# Working a nanobody along the strands of an ATP synthase subunit

A tyrosine on a β-strand, with both its ring and its backbone open to a partner, was the landmark of this site. It belonged to an ATP synthase F1 complex delta/epsilon subunit N-terminal domain-containing protein from the Parcubacteria group.

Target sequence: MLRLIVAQVDKTLFEGEITQVTCPGEMGDLTVLSHHAPLVTPLRAGELKIVDHEGVETYIKVTGGILEVGSNTATILL

Starting nanobody: QVQLQESGGGLVQAGGSLRLSCAASGSTSSIYFMGWYRQAPGKEREFVAGINIYDIIAYADSVKGRFTISRDNAKNTVYLQMNSLKPEDTAVYYCAVSLEDDGKFGLFSIPGIAYWGQGTQVTVSS

Co-folded model of the target and the binder:
């Protein structure tokens, strides 16, 4: 299980428990699962793909941002 | 009050395609989310696909890769393009509207649906 927050300034676009998120990293797409090692990386323009426990896929278009992965958490600031 | 009008249902052979439309009228400025749910005989109504005012899109596992949701904001209308239809897609399809961003989940909180359409039958023959 991974807690994900996707936010802009003063606005949360997504918050919840997920199984994975795939992000457009500078070096290529990056998929974060639970127990992922800590990292902070910039994101390029592209699309987030979020998958929950039921297999529901959520898509969020982004023009850039910062991904921060911590202890079973991921925060994406757009 | 929001009124929802579905169209585009029908009978189609497996492997075929249909395009559903849902037009919203009335007090449409408060609409946060529009989407599609379906109910097959003897089953509970289930989420299919949805889109919110930020163009965040979600699909249920059973339809991803086959169905595409889109929106025409000028007409307060959403479309569901259904490709590669299977007999298990047979159901009554309901348009649904939410008026609130509940902050944490945004898109798919079923208790948050404020208005439902009358439903349109989709039947996929084998």
């Amino acid at each position: 299980m991974l807690r994900l927050i996707v936010a802009q300034v003063d606005k949360t676009l997504f918050e919840g428990e997920i199984t994975q998120v795939t992000c457009p990293g500078e070096m290529g797409d990056l998929t974060v699962l639970s127990h992922h090692a800590p990292l902070v990386t910039p994101l390029r323009a592209g699309e987030l793909k979020i998958v929950d426990h039921e297999g529901v896929e959520t898509y969020i278009k982004v023009t850039g941002g910062i991904l921060e992965v911590g202890s079973n958490t991921a925060t994406i600031l757009l | 009050q929001v009124q929802l009008q579905e169209s585009g249902g029908g009978l189609v052979q497996a492997g075929g395609s249909l395009r559903l439309s849902c037009a919203a009228s009335g007090s449409t400025s408060s609409i946060y989310f529009m989407g599609w749910y379906r109910q097959a005989p003897g089953k509970e109504r289930e989420f299919v696909a949805g889109i919110n005012i930020y163009d965040i899109i979600a699909y249920a596992d059973s339809v991803k890769g086959r169905f595409t949701i889109s929106r025409d904001n000028a007409k307060n209308t959403v479309y569901l393009q259904m490709n590669s239809l299977k007999p298990e897609d047979t159901a009554v399809y309901y348009c649904a509207v939410s008026l609130e961003d509940d902050g944490k989940f945004g898109l798919f909180s079923i208790p948050g649906i404020a208005y439902w359409g009358q439903g349109t039958q989709v039947t996929v023959s084998s």

All structures and binding outcomes here were predictions, with no measurements behind them. Numbering is sequential along each chain, not by an antibody scheme, and residues are the nanobody's unless marked "target".

Initially, CDR2 ran alongside that strand, with backbone hydrogen bonds from I57 to target Y59 and from the nanobody's own Y59 to target E57. Each mutant was built on and compared with the reference, the best design so far, and its mutations were kept only where stated.

## CDR2 and the target strand

The first mutant combined A58Q, at an alanine resting on target T58, with K104R, at a CDR3 lysine grazing target E15 and G16. Predicted binding was about the same. Q58 hydrogen-bonded to target T58 and reached target V56, while R104 held no contact, so the additions brought no evident net benefit.

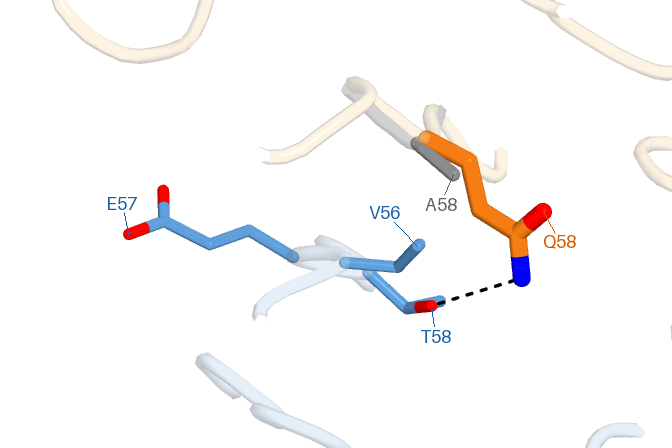
A58Q beside target V56, E57 and T58, with the old side chain gray, the new one orange and the target's residues blue. Throughout, dashed lines are the polar contacts of just the one model drawn; a bond that most other predictions lack is treated as absent in the text.

Next came I53V and Y54D. I53 had no lasting contact, whereas Y54 lay against target K11 and L13. The modelled interaction hardly changed. D54 formed a salt bridge with target K11, which may have just paid for the lost ring packing.

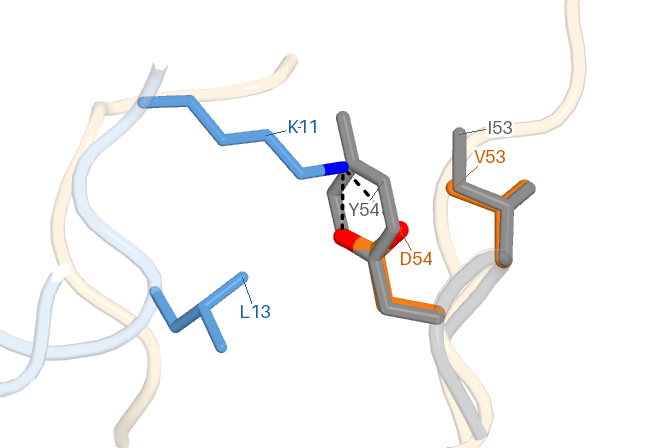
Y54D and I53V with target K11 and L13.

Y54F, A58Y and L107V altered the tyrosine on target K11 and L13, the alanine on target T58 and an unengaged CDR3 leucine. The mutant was far inferior by the score. No reliable pose emerged. Crowding by a ring at position 58 was plausible, but could not be separated from the other mutations.

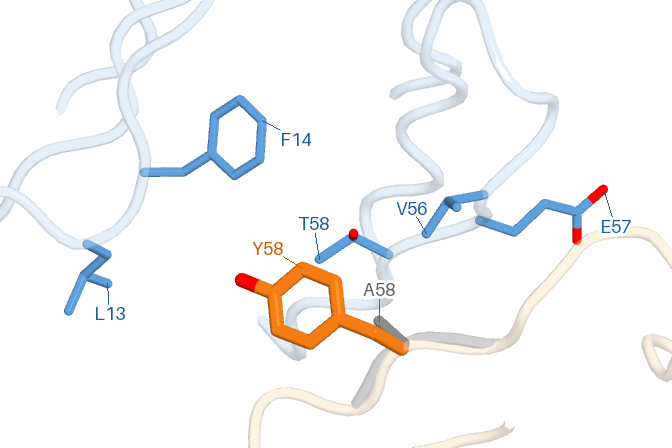
A58Y laid onto the earlier design's pose, near target F14, V56 and T58.

I57Y was paired with F105H. I57 had offered only its backbone to target Y59, and F105 brushed target E15. The pair was predicted to strengthen binding and became the reference. Y57 kept the backbone bond, leaned on target Y59 and hydrogen-bonded to target E47. Since H105 had no stable contact, the tyrosine's ring and hydroxyl seemed the likelier cause.

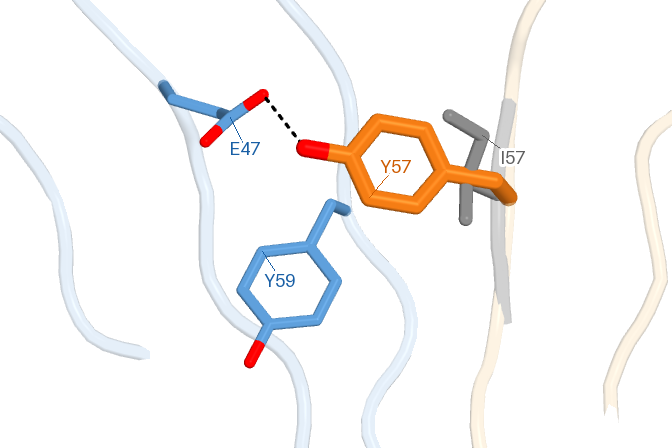
I57Y with target E47 and Y59.

D55L and F108M replaced an aspartate skimming target Y59 and a phenylalanine lying on target V56. The modelled interaction got weaker. Neither new side chain settled on the target, so lost aromatic packing or an exposed, greasy leucine could have been responsible.

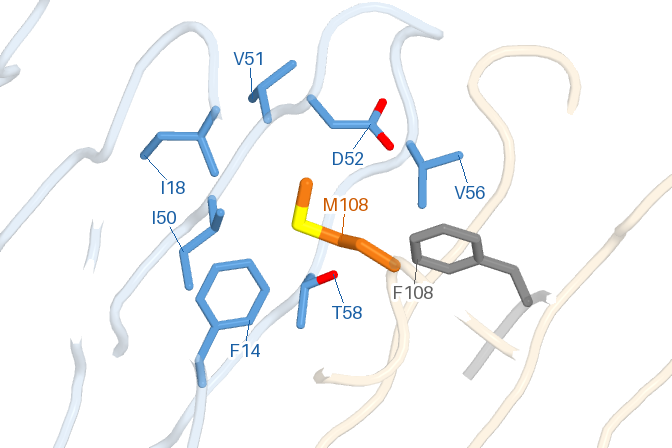
F108M near target F14, V56 and T58, with the old binder laid onto the new pose.

Y57H changed the tyrosine touching target E47 and Y59, and D101T an aspartate at the fringe of target T12. Together they were predicted to weaken binding greatly. H57 retained the backbone bond and packing with target Y59 but not the bond to target E47, suggesting that tyrosine's longer polar reach mattered.

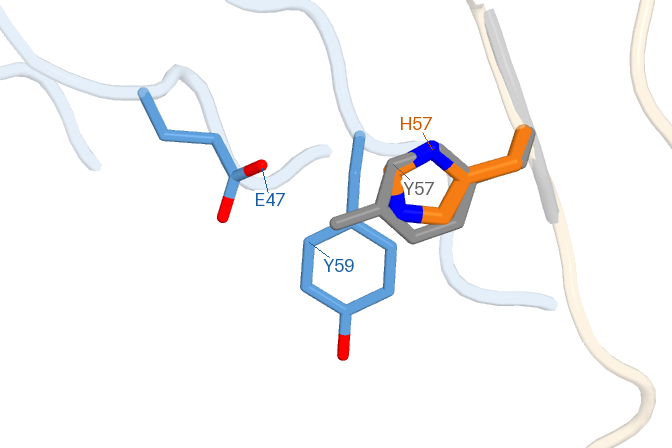
Y57H with target E47 and Y59.

## Side chains across CDR2 and CDR3

D55E, Y59K and F108I came together. D55 grazed target Y59, the nanobody's Y59 packed against that same ring while bonding to the target E57 backbone, and F108 touched target V56. The result was inferior by the score. E55 and K59 preserved their predecessors' contacts, but I108 left target V56. That loss, or poorer packing by a flexible lysine, might explain it.

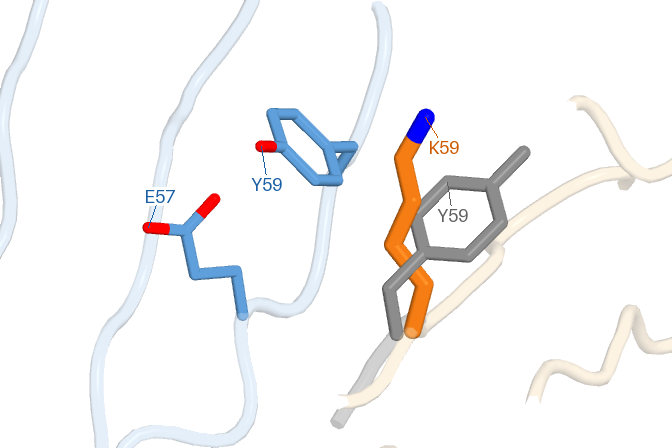
Y59K with target E57 and Y59.

In CDR3, D101N and K104R changed an aspartate just reaching target T12 and a lysine now without a partner. Predicted binding stayed level. Neither replacement engaged the target, consistent with conservative changes outside the interface.

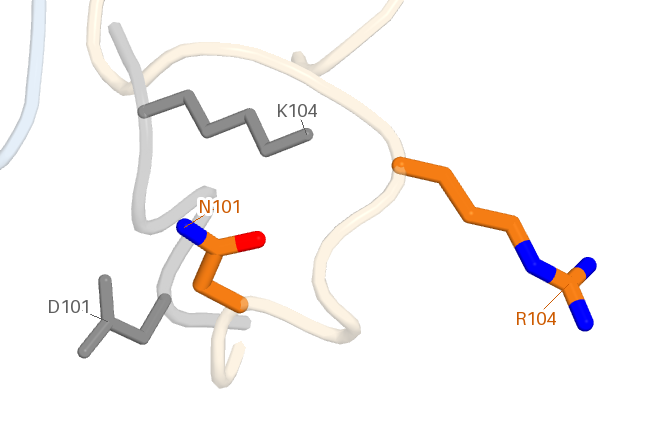
K104R and D101N, with the old binder laid onto the new pose and no target residue close enough to draw.

Y59E and K104T revisited that free lysine and the tyrosine contacting target E57 and Y59. The modelled interaction weakened. E59 kept the backbone bond but lost the packing against target Y59, and T104 stayed unengaged. Removing a ring and placing an acid near target E57 probably both hurt.

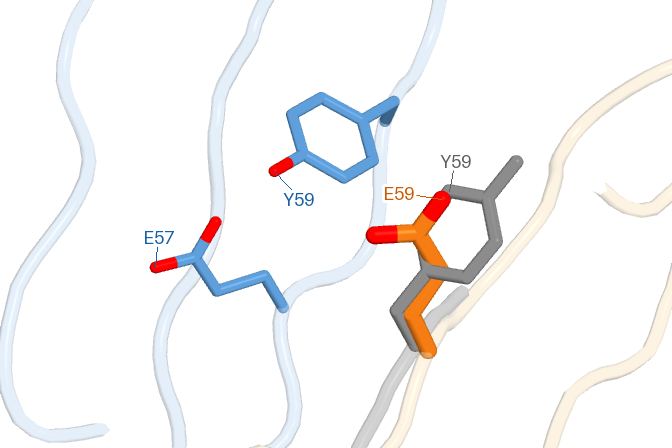
Y59E with target E57 and Y59.

I56Y and F108K replaced an isoleucine seated against target L13 and I60 and the phenylalanine on target V56. This mutant was far inferior by the score. Both positions kept their partners, and K108 added salt bridges to target D52 and E54. However, Y54 came off target K11, and the nanobody's Y59 off target Y59. The bulkier Y56 may have displaced CDR2, though K108 could have contributed.

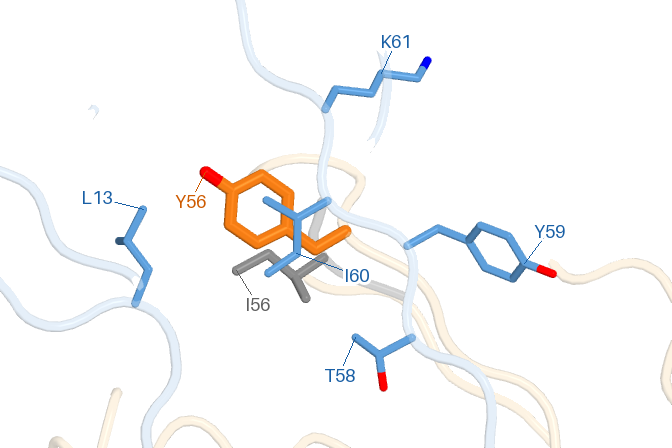
I56Y with target L13, T58 and I60.

## The loops around target K11 to E15

F33S in CDR1 and H105P in CDR3 involved residues with no persistent target contact. The modelled interaction got stronger, and both were carried forward. S33 and P105 made no steady contact either, so the contacts did not explain the gain. Proline might have restricted the loop to a useful shape.

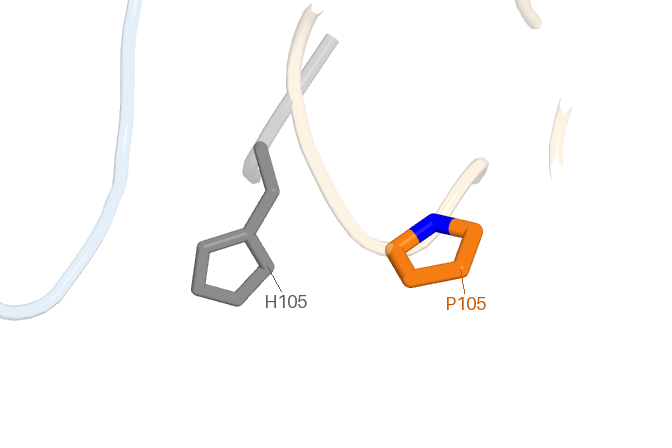
H105P, with the old binder laid onto the new pose and no target residue within drawing range.

Y54D returned alongside L107R and P111S. Y54 rested on target K11 and L13, L107 brushed target T58, and P111 was unengaged. The trio was predicted to strengthen binding and became the reference. D54 made a salt bridge with target K11 and touched target L13. R107 lay on target F14 and hydrogen-bonded to the target E15 backbone, while S111 remained free.

P105 also gained packing on target T12 and E15, and a backbone bond to the latter. Because Y54D had brought no gain in its earlier pairing, the reseated CDR3 was an attractive explanation, although no mutation was isolated.

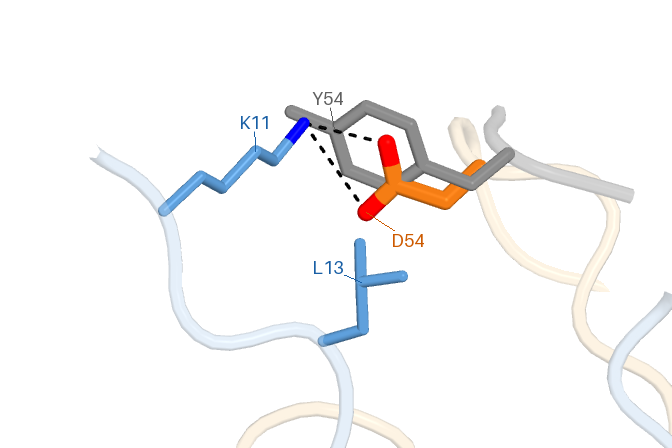
Y54D with target K11 and L13.

## The middle of CDR2

D55Q and Y57R changed the aspartate grazing target Y59 and the tyrosine spanning target E47 and Y59. The mutant was inferior by the score. Q55 remained marginal, and R57 kept the target Y59 contacts while forming a salt bridge with target E47. Elsewhere, framework F47 left target V56, and CDR3 loosened at target E15. Charge pairing apparently did not replace the ring's fit.

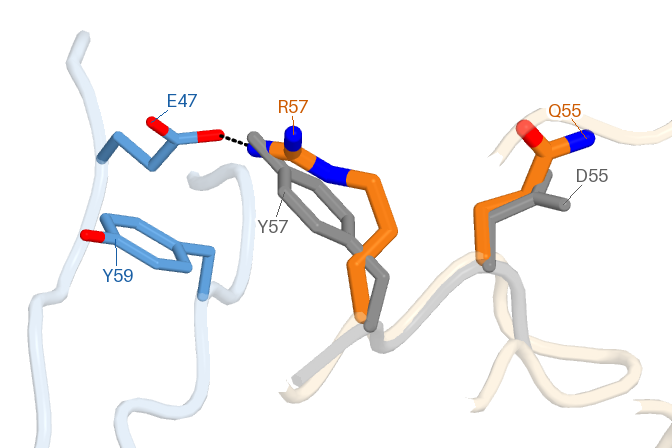
Y57R and D55Q with target E47 and Y59.

D55Q was then combined with I56K, altering the light touch on target Y59 and the packing on target L13 and I60. Predicted binding fell steeply. The complex could not be placed with confidence, leaving no contacts to interpret, but burying a charge against those hydrophobic residues would likely be costly.

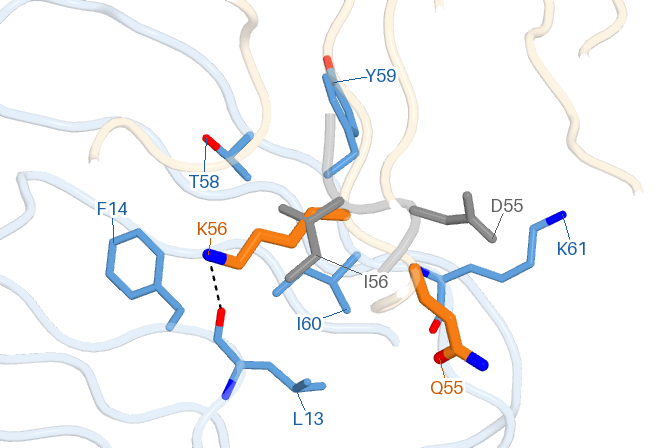
I56K and D55Q with target L13, Y59 and I60.

Y57I, A58Q and E100R replaced the tyrosine on target E47 and Y59, the alanine on target T58 and a free CDR3 glutamate. The modelled interaction got much weaker. I57 kept only its backbone bond, Q58 hydrogen-bonded to target T58, and R100 found no partner. F47 lost target V56 and P105 lost target E15, suggesting that the disturbance spread beyond CDR2.

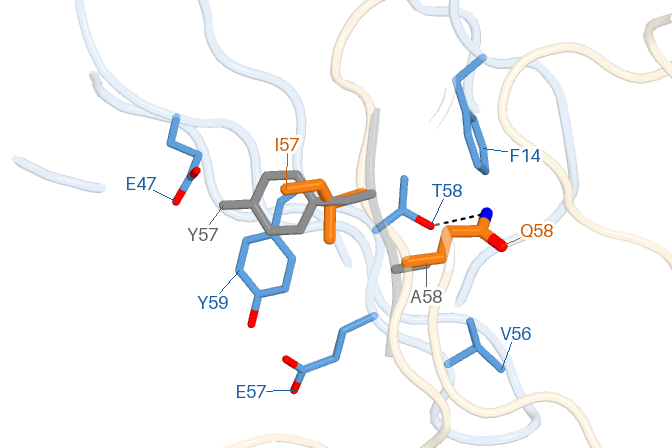
Y57I and A58Q with target F14, E47, T58 and Y59.

Y57I and A58Q were also tried without E100R, starting from the same contacts. They too were predicted to weaken binding greatly, so the large drop did not require R100. I57 again lacked the tyrosine's side-chain contacts. Q58 reached target V56 and T58, while F47 lost target V56 and P105 its packing on target E15. Glutamine, tolerated at the start, perhaps fitted this later interface less well.

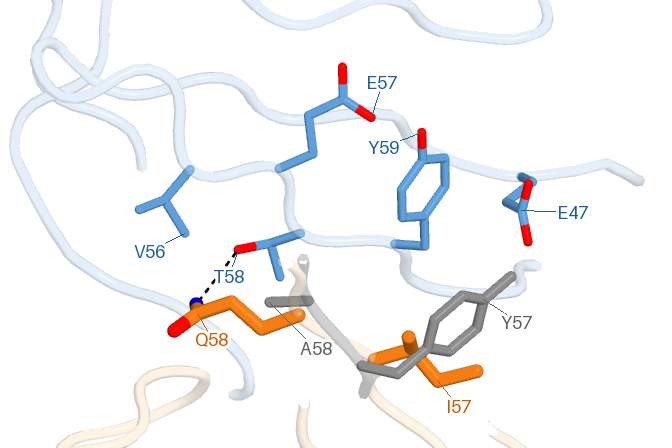
Y57I and A58Q with target E47, V56, T58 and Y59.

## Where CDR2 and CDR3 flank target L13

I56V, A58L and P105S followed. I56 touched target L13 and I60, A58 touched target T58, and P105 lay across target T12, F14 and E15, with a backbone bond to the last. The mutant was far inferior by the score. V56 no longer reached target L13, L58 added target V56, and S105 only skimmed the surface. G106 lost its backbone bond to target L13, and F47 its packing. R107 traded target F14 for salt bridges with target D52 and E54, which apparently could not compensate.

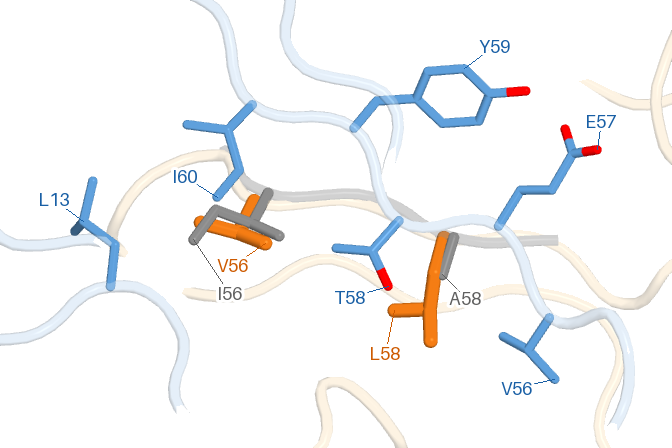
I56V and A58L with target L13, V56, T58 and I60.

Y57I and P105N changed the tyrosine on target E47 and Y59 and the proline on target T12, F14 and E15. The modelled interaction got weaker. I57 held only its backbone bond, N105 made glancing contacts, and G106 and R107 lost their hydrogen bonds to the target backbone. Either mutation could have contributed, but the pattern fitted proline organizing its neighbours.

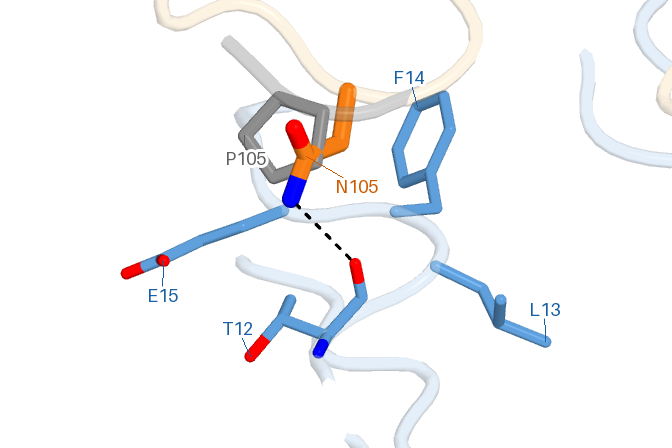
P105N with target T12, L13, F14 and E15.

D54R and G106S replaced the aspartate contacting target K11 and L13 and the glycine bonded to the target L13 backbone. They were predicted to weaken binding sharply. R54 put a positive charge beside target K11, S106 merely brushed target F14, and P105 and R107 lost their hydrogen bonds to target E15. Repulsion and a loop unable to accommodate serine were both plausible causes.

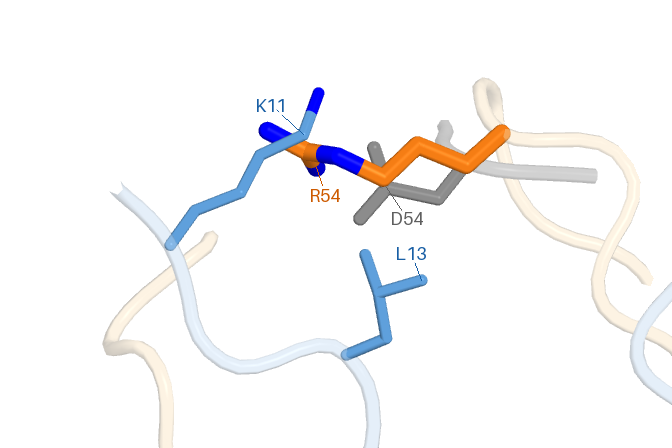
D54R with target K11 and L13.

## The whole interface

The best design carried F33S, Y54D, I57Y, F105P (by way of histidine), L107R and P111S. It was far superior to the start by the score, and its interface was predicted with confidence.

Final sequence: QVQLQESGGGLVQAGGSLRLSCAASGSTSSIYSMGWYRQAPGKEREFVAGINIDDIYAYADSVKGRFTISRDNAKNTVYLQMNSLKPEDTAVYYCAVSLEDDGKPGRFSISGIAYWGQGTQVTVSS

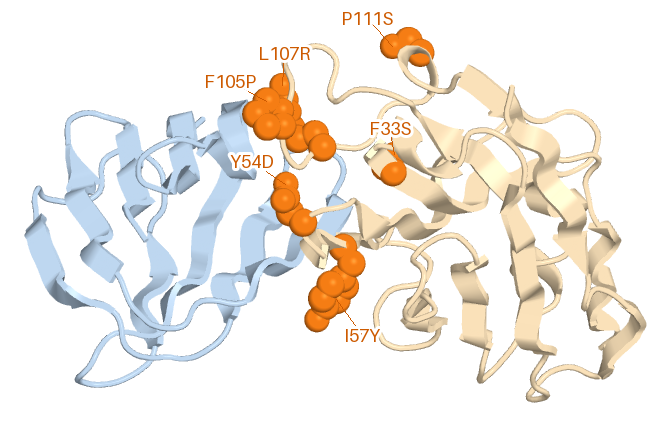
The final complex, with the target pale blue, the binder pale orange and side chains that differ from the start as orange spheres.

The predictions favored a binder that paired its backbone with two target strands: CDR2 with target E57 and Y59, and CDR3 with target L13 and E15. In CDR2, they favored an acid at 54 facing target K11, isoleucine at 56 against target L13 and I60, and a small residue at 58. Tyrosines at 57 and 59 packed against target Y59, with Y57 also reaching target E47. In CDR3, the preferred run was P105, G106 and R107, the arginine lying on target F14. Framework F47, D61 and K64 covered target G55 to E57.

Most mutations were tested in company, so the warnings were inferences too. The predictions argued against positive charge at 54, charge or a change of size at 56, bulk at 58, and replacing either tyrosine or the proline and glycine pair. They also disfavored new salt bridges that came at the expense of the surrounding packing and backbone pairing.